# A nanobody at the strands and loops of a RelE/StbE toxin

On one strand of this target, a bacterial type II toxin-antitoxin mRNA interferase of the RelE/StbE family, sits a tyrosine that offers a binder both a ring to lean on and a hydroxyl to hydrogen-bond.

Target sequence: MWNRKKNISEIINQINNQSKPYQLGKTNYFLRNSNKLLHKNIRQSVLVSTLYLLVNNPNEPSLYTHKLSFRDHISSKINKKYRLIWYYSKKTPKTIILIDIGNHDNVY

Starting nanobody: DVQLVESGGGLVHPGGSLRLSCAASGRTSNIDAMGWFRQAPGKDREFVAAIAKIDDRTYYADSVQGRFTISRDNDKNSVYLQMNSLKPEDTAVYYCAASRILYGLGKSERYDYWGRGTQVTVSS

In silico complex, binder last:
């Protein structure tokens, strides 16, 4: 049986190897928190699908993307409970910086 | 397990400039942001500026926007605060701080590590 489960870094690297309009960066906290949630609270297929949609078009309607009040941080839907928290890099063009996976009720 | 050491404080006349430095050592690989807070006598500790490690995105309090510039040196794990057009109201102890997360950076409780502080005095 092949290893079918991936960690967050492997998922991001695989997506970044695709020819997509955007590239993904991630903070250390994003890696720590998302690895805690992956395969437990969030299925790999759901997260991969969300990230593919995001790098193709952050404004894809099914993502329900909207700005948060703090410092141009942006929220996009993963599932009913969790959202991606991210922002556009000003330093690196066409780059999305993933900063957290937040509970829908705990968006600040 | 992260140590922060500030330097560069001192006495300066109004309108003058100072450059603060903060050197980080220890287990710095988990740090997502570094920043500066300040505290004047009898006042609460106040956010000044922060910088994101991943892309050098900067954040400033309104009171210092346009006068202060935060920057980083990747090679030395150091953060700097260039303070120009200093006013007597800028007089405070300036603290370096480090956060393991990027959001909430204006709130002191978000920062996991703190330096001992360096005094800045702006006086005629």
């Amino acid at each position: 049986m092949w290893n079918r489960k991936k960690n967050i870094s492997e998922i991001i690297n695989q997506i970044n190897n695709q020819s997509k309009p955007y590239q993904l960066g991630k903070t250390n906290y994003f890696l720590r928190n998302s690895n805690k949630l992956l395969h437990k609270n969030i299925r790999q297929s759901v997260l991969v699908s969300t990230l593919y949609l995001l790098v193709n078009n952050p404004n894809e309607p099914s993502l329900y993307t909207h700005k948060l009040s703090f410092r141009d941080h942006i929220s996009s839907k993963i599932n009913k409970k969790y959202r991606l928290i991210w922002y556009y890099s000003k330093k690196t063009p066409k780059t999305i910086i993933l900063i957290d996976i937040g509970n829908h009720d705990n968006v600040y | 397990d992260v140590q922060l050491v500030e330097s560069g404080g001192g006495l300066v006349h109004p309108g003058g400039s100072l450059r603060l430095s903060c050197a980080a050592s220890g287990r710095t690989s988990n740090i997502d942001a570094m920043g500066w807070f300040r505290q004047a006598p009898g006042k609460d500790r106040e956010f000044v500026a922060a910088i994101a490690k991943i892309d050098d995105r900067t954040y400033y309090a309104d009171s210092v926007q346009g006068r202060f510039t935060i920057s980083r040196d990747n090679d030395k794990n150091s953060v700097y605060l260039q303070m120009n057009s200093l006013k007597p109201e800028d007089t405070a102890v300036y603290y370096c701080a480090a956060s393991r997360i990027l959001y909430g950076l204006g709130k002191s409780e978000r920062y996991d590590y703190w330096g001992r502080g360096t005094q800045v005095t702006v006086s005629s």

All structures and binding outcomes here were computed, not measured. Numbering runs sequentially along each chain, without an antibody scheme.

That tyrosine, the target's Tyr87, initially met the nanobody's CDR2 and CDR3 binding loops, while CDR1 lay against target residues Thr27, Asn28, Tyr29 and Arg32. A script chose the replacements, building each mutant on the current lead.

## Around the binding loops

The D32N, I54F, Y59L, G104L mutant was predicted to bind far less tightly than the starting design. Binder Asp32 had hydrogen-bonded to the target backbone at Asn28 and Tyr29, while binder Ile54 and Tyr59 had rested on target Ile97 and Arg71. No reliable complex emerged. Losing the aspartate's charge at the start of a helix was one possible cause.

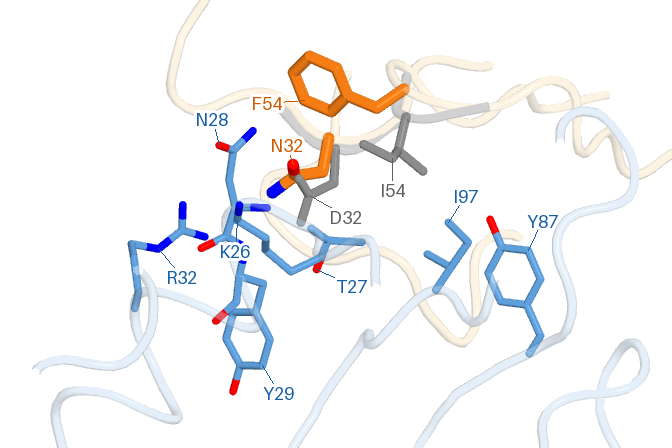
D32N and I54F overlaid on the earlier pose near target Asn28, Tyr29 and Ile97, with old side chains gray, new ones orange and target residues blue. These views use one predicted model apiece and draw its polar contacts as dashes; the discussion ignores those that don't recur across predictions.

With D56Y, I101L, G104E and L105F, the modelled association deteriorated. These replacements removed the acid that paired with target Lys91, reshaped the side chain against target Tyr29, and added bulk near target Phe70. The pose was too uncertain to show which mattered.

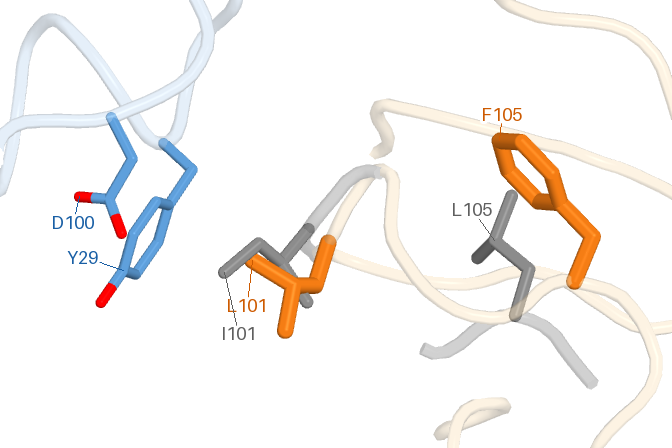
I101L and L105F, shown with target Tyr29 and Asp100.

A52I with R100Y made predicted binding much weaker. Binder Ala52 had only grazed target Tyr87, and binder Arg100 had made a backbone hydrogen bond to target Arg32. Removing the neighboring positive charge might have seemed helpful, but this pair could not be placed dependably on the toxin.

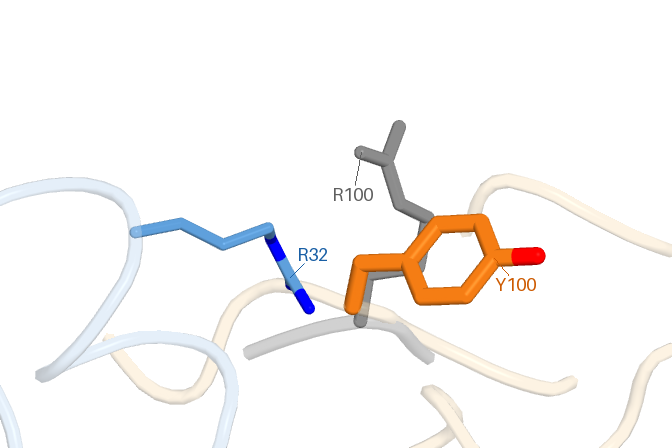
R100Y beside target Arg32.

## CDR3 near the target's Ile99

Incorporating Y103I and G104W boosted predicted affinity, and this mutant became the current lead. Binder Tyr103 had leaned on target Tyr108, whereas isoleucine also reached target Ile99 and Asp100. The new tryptophan only brushed target Phe70 and Tyr108. A closer fit to the strand may have helped, though neither replacement was tested alone.

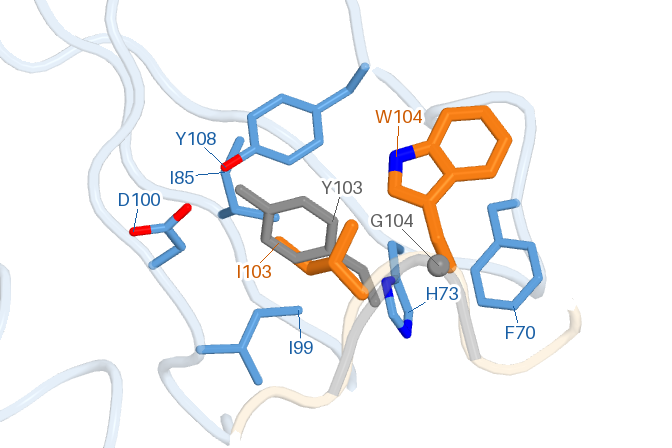
Y103I and G104W among target Phe70, Ile99, Asp100 and Tyr108.

In predicted binding, the I103T mutant was improved, and it was carried forward. Threonine kept target Ile99 and Tyr108 but let go of Asp100, and binder Ile31 lost a backbone hydrogen bond to target Asn28. Those losses do not explain the gain, although a smaller, more polar side chain might suit a spot beside an acid.

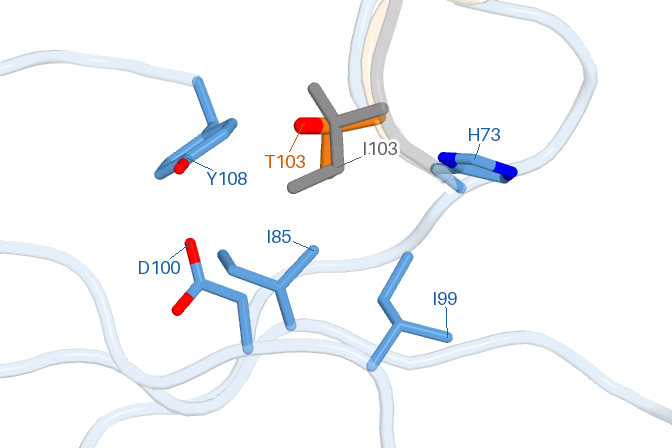
I103T near target Ile99, Asp100 and Tyr108.

## Along the target's Phe70 loop

Carrying R57P, Y59F, R100N and G106D, the nanobody was expected to bind far less readily. In CDR2, Arg57 had formed a salt bridge with target Asp72 and a hydrogen bond to the backbone of target Arg71, while Tyr59 had hydrogen-bonded to target His73. Proline and phenylalanine lack the groups for those bonds, which may be partly why no trustworthy pose appeared.

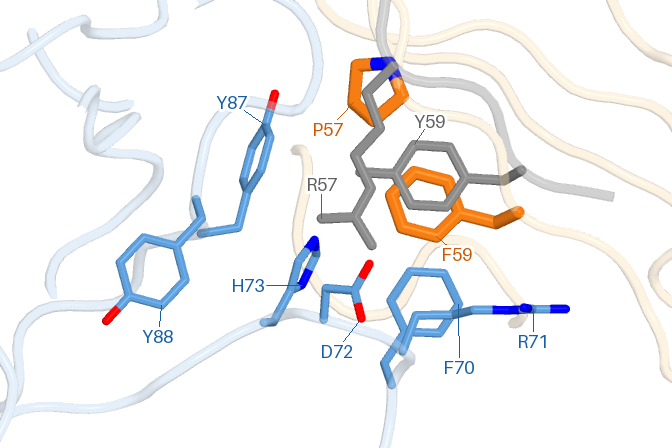
Y59F and R57P beside target Phe70, Arg71, Asp72 and His73.

The modelled complex with the R57N, R100Y, W104L, L105H mutant was much weaker than the current lead's. Binder Asn57 hydrogen-bonded to target Asp72, but the salt bridge was gone. In CDR3, Trp104 and Leu105 had by now settled against target Phe70, and their successors scarcely reached the toxin. Binder Tyr60 also lost its backbone bond to target Arg71, suggesting a looser hold along this loop.

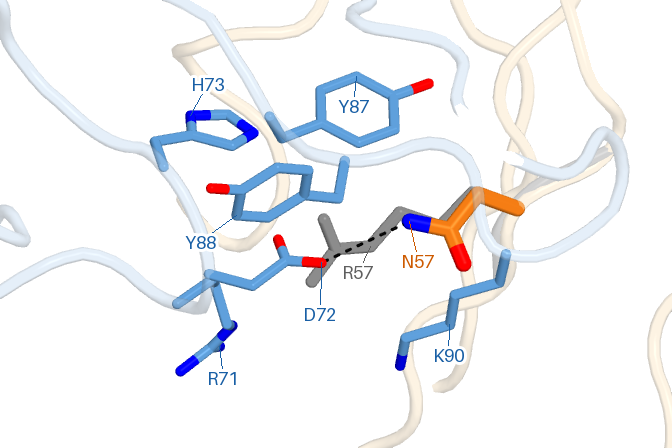
R57N among target Asp72, Tyr87 and Lys90.

## Near the target's Thr27 and Asn28

With S29R, N30K, I54M and L102I, the computed association deteriorated sharply. Binder positions 29 and 54 kept their contacts, but Lys30 lost the hydrogen bond that asparagine had made to target Arg32. Binder Ile102 retained target Tyr87 and Ile99 while losing Thr27, perhaps because isoleucine branches closer to the backbone than leucine does.

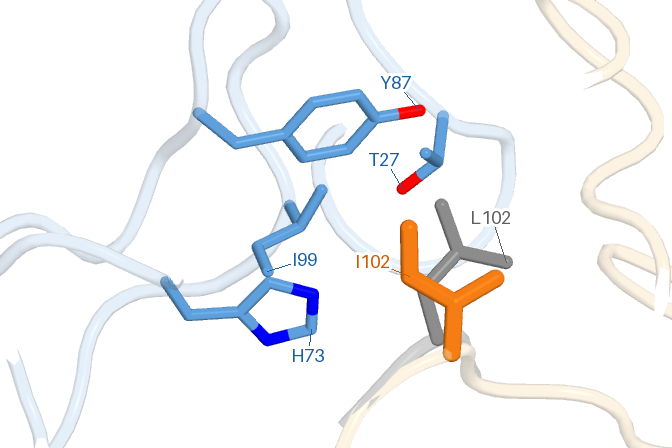
L102I with target Thr27, Tyr87 and Ile99.

D32R with W104F made predicted binding far weaker, leaving no credible pose. Binder Asp32 had been hydrogen-bonded to target Thr27, Asn28 and Tyr29, an arrangement that a long, positive arginine probably could not reproduce. Phenylalanine also offered less surface than tryptophan to target Phe70 and Tyr108.

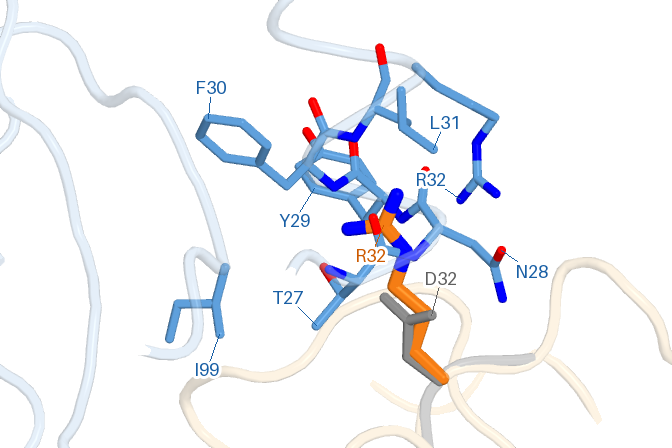
D32R overlaid on the earlier pose near target Thr27, Asn28, Tyr29 and Arg32.

## Tyr87 and the surrounding target surface

Incorporating R57Y left predicted affinity about the same, so the current lead kept its arginine. Tyrosine traded the salt bridge with target Asp72 for a hydrogen bond and lay against target Tyr87 and Lys90. That packing, with one less positive charge beside the lysine, may have offset the contacts that binder positions 57 and 59 lost with target Arg71.

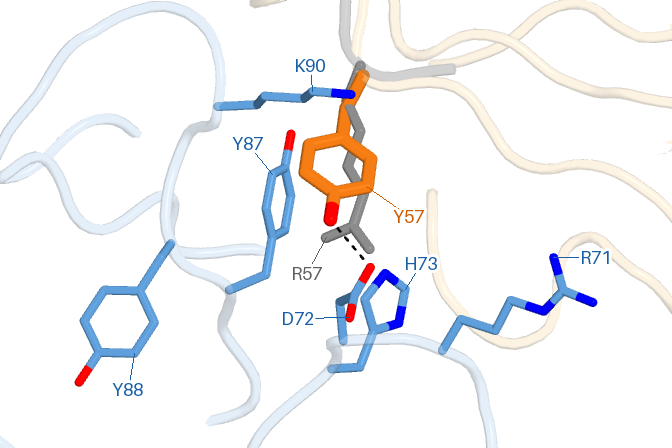
R57Y among target Arg71, Asp72, Tyr87 and Lys90.

As for modelled binding, the I31T, R57K, L102T, T103Y mutant was severely impaired. Threonine shortened the binder's hydrophobic reach toward target Thr27, Tyr87 and Ile99, and binder position 103 regained its bulky tyrosine. Either could have hurt, but the new contacts were too uncertain to read.

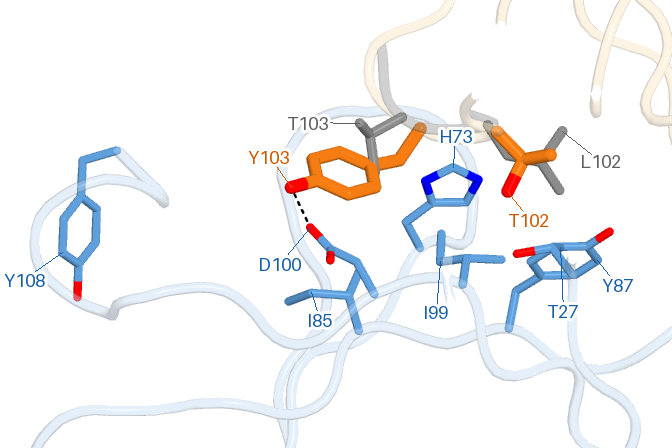
T103Y and L102T near target Thr27, Tyr87, Ile99 and Tyr108.

Given D32L, R100Q, I101L and W104G, the nanobody was predicted to bind much less readily and found no convincing position. Leucine could not supply the hydrogen bonds of binder Asp32, and glycine left no side chain to cover target Phe70 and Tyr108. Polar and hydrophobic losses plausibly added up.

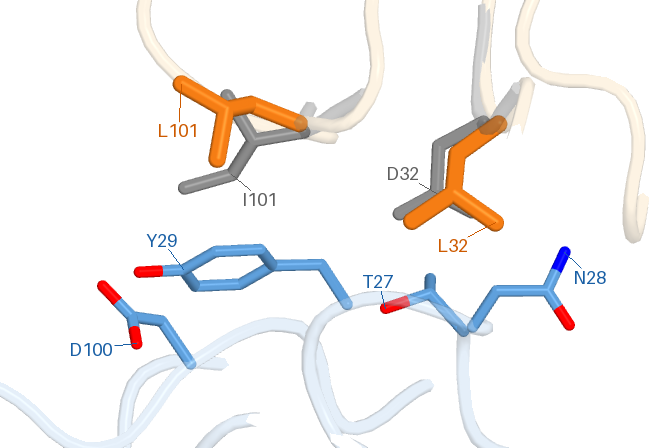
D32L and I101L overlaid on the earlier pose, with target Thr27, Asn28 and Tyr29.

Together, D55Y, R57Y, R100M and I101D made computed binding far weaker, with no dependable pose. Binder Asp55 had hydrogen-bonded to target Tyr87 and Ser89, and binder Ile101 had rested on target Tyr29. Since R57Y alone was tolerated, suspicion fell on the others, including a ring at the polar contact and a charge at the greasy one.

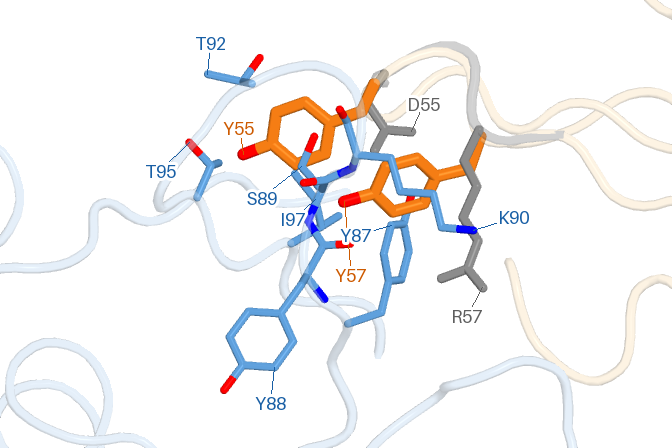
R57Y and D55Y overlaid on the earlier pose near target Tyr87, Ser89 and Lys90.

The I54W, R100S mutant was predicted to bind far less tightly than the current lead. Binder Ile54 had fitted against target Ile97, where tryptophan may have been too large. Serine also changed the binder residue beside target Arg32, and an unreliable structure left the cause open.

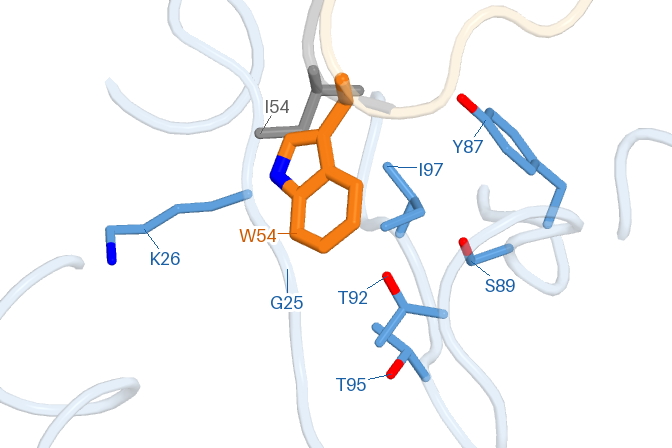
I54W near target Lys26, Tyr87 and Ile97.

With R57D, the modelled association deteriorated. Aspartate gained a salt bridge to target Lys90 but put a negative charge beside target Asp72 and gave up the contacts with target Arg71 and Tyr87. Binder Thr103 also slipped off target Tyr108. The new ion pair apparently could not cover those costs.

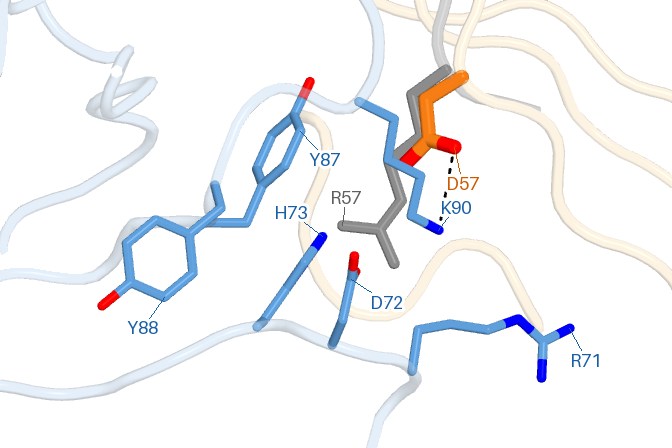
R57D with target Arg71, Asp72, Tyr87 and Lys90.

S29P with L102Y made predicted binding much weaker, and the placement became uncertain. Proline may have disturbed the backbone hydrogen bond from binder position 29 to target Asn28. Tyrosine may also have crowded the space that leucine filled among target Thr27, Tyr87 and Ile99.

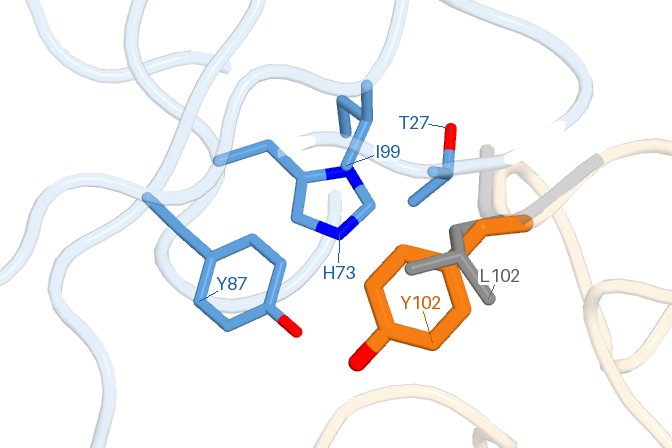
L102Y among target Thr27, His73, Tyr87 and Ile99.

## The flanking helix and loops

Incorporating D32E, T103Y, W104G and G106P greatly reduced predicted affinity. Binder Glu32 preserved the bonds to the target backbone but lost aspartate's other hydrogen bonds to target Thr27 and Asn28. In CDR3, Tyr103 met target Asp100 instead of Ile99 and Tyr108, and Gly104 made no lasting contact. Binder Pro106 reached target Phe70, apparently without making up the difference.

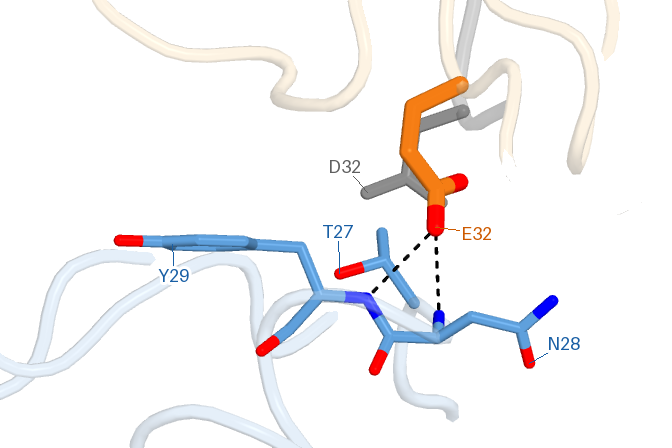
D32E beside target Thr27, Asn28 and Tyr29.

Bearing D56N and Y59N, the nanobody was expected to bind far less readily. The replacements neutralized the partner of target Lys91 and removed the ring that lay against target Phe70 and Arg71. Asparagine was probably too small to stand in for that ring, but there was no reliable pose to confirm it.

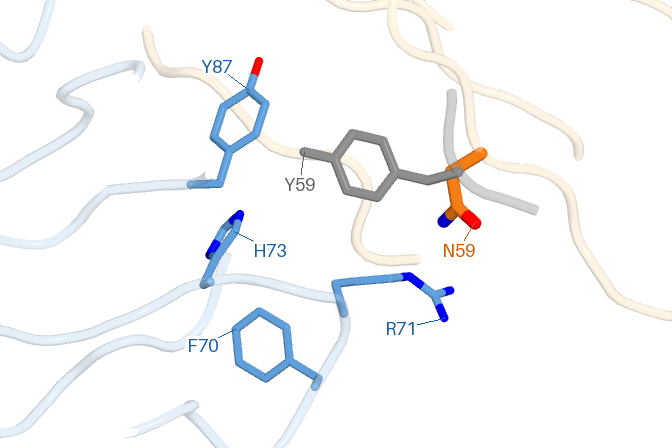
Y59N near target Phe70, Arg71 and His73.

The K53R, D55E, R100L, I101S mutant was predicted to bind more tightly, and it became the current lead. The longer binder Glu55 left target Tyr87, kept a hydrogen bond to Ser89, and reached Thr92 and Lys91. Binder Leu100 removed a positive charge beside target Arg32, though the backbone bond there vanished. Binder Ser101 still met target Tyr29, and binder Arg53 skimmed target Asn28. Better reach and less repulsion may together have outweighed the losses, which included binder Asp56's salt bridge and part of binder Asp32's hold.

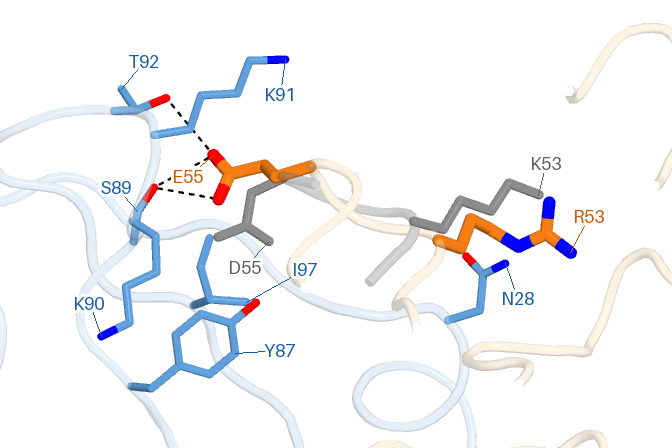
D55E and K53R with target Asn28, Ser89, Lys91 and Thr92.

## What this surface wants

The best design carried K53R, D55E, R100L, I101S, Y103T and G104W. It had a confidently modelled interface and was predicted to bind far better than the start.

Final sequence: DVQLVESGGGLVHPGGSLRLSCAASGRTSNIDAMGWFRQAPGKDREFVAAIARIEDRTYYADSVQGRFTISRDNDKNSVYLQMNSLKPEDTAVYYCAASLSLTWLGKSERYDYWGRGTQVTVSS

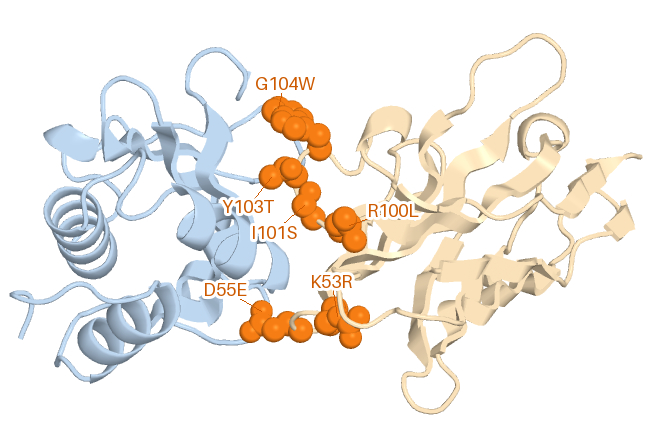
The final complex, with the target pale blue, the binder pale orange and side chains that differ from the start as orange spheres.

In CDR1, the predictions favor short polar side chains: Asp32 bonding to the target's Thr27 and Tyr29 backbone, and Asn30 meeting target Arg32. In CDR2, they favor a compact hydrophobe at 54 against target Ile97, an acid at 55 reaching target Ser89 and Thr92, and tyrosine at 59 along target Phe70, Arg71 and His73. Binder position 57 suits a large residue that can both pack and hydrogen-bond, with arginine and tyrosine about equal.

In CDR3, they favor Leu102 against target Thr27 and Ile99, a small threonine at 103, and Trp104 and Leu105 covering target Phe70. An uncharged binder residue at 100 appeared in the best design but also in several poor ones, so removing that charge is no guarantee.

The predictions argue against aspartate at binder position 57. They also discourage disturbing binder Asp32, Ile54, Tyr59 or Leu102, or shrinking Trp104. Every mutant that did so fared far worse, although each carried other replacements that could share the blame.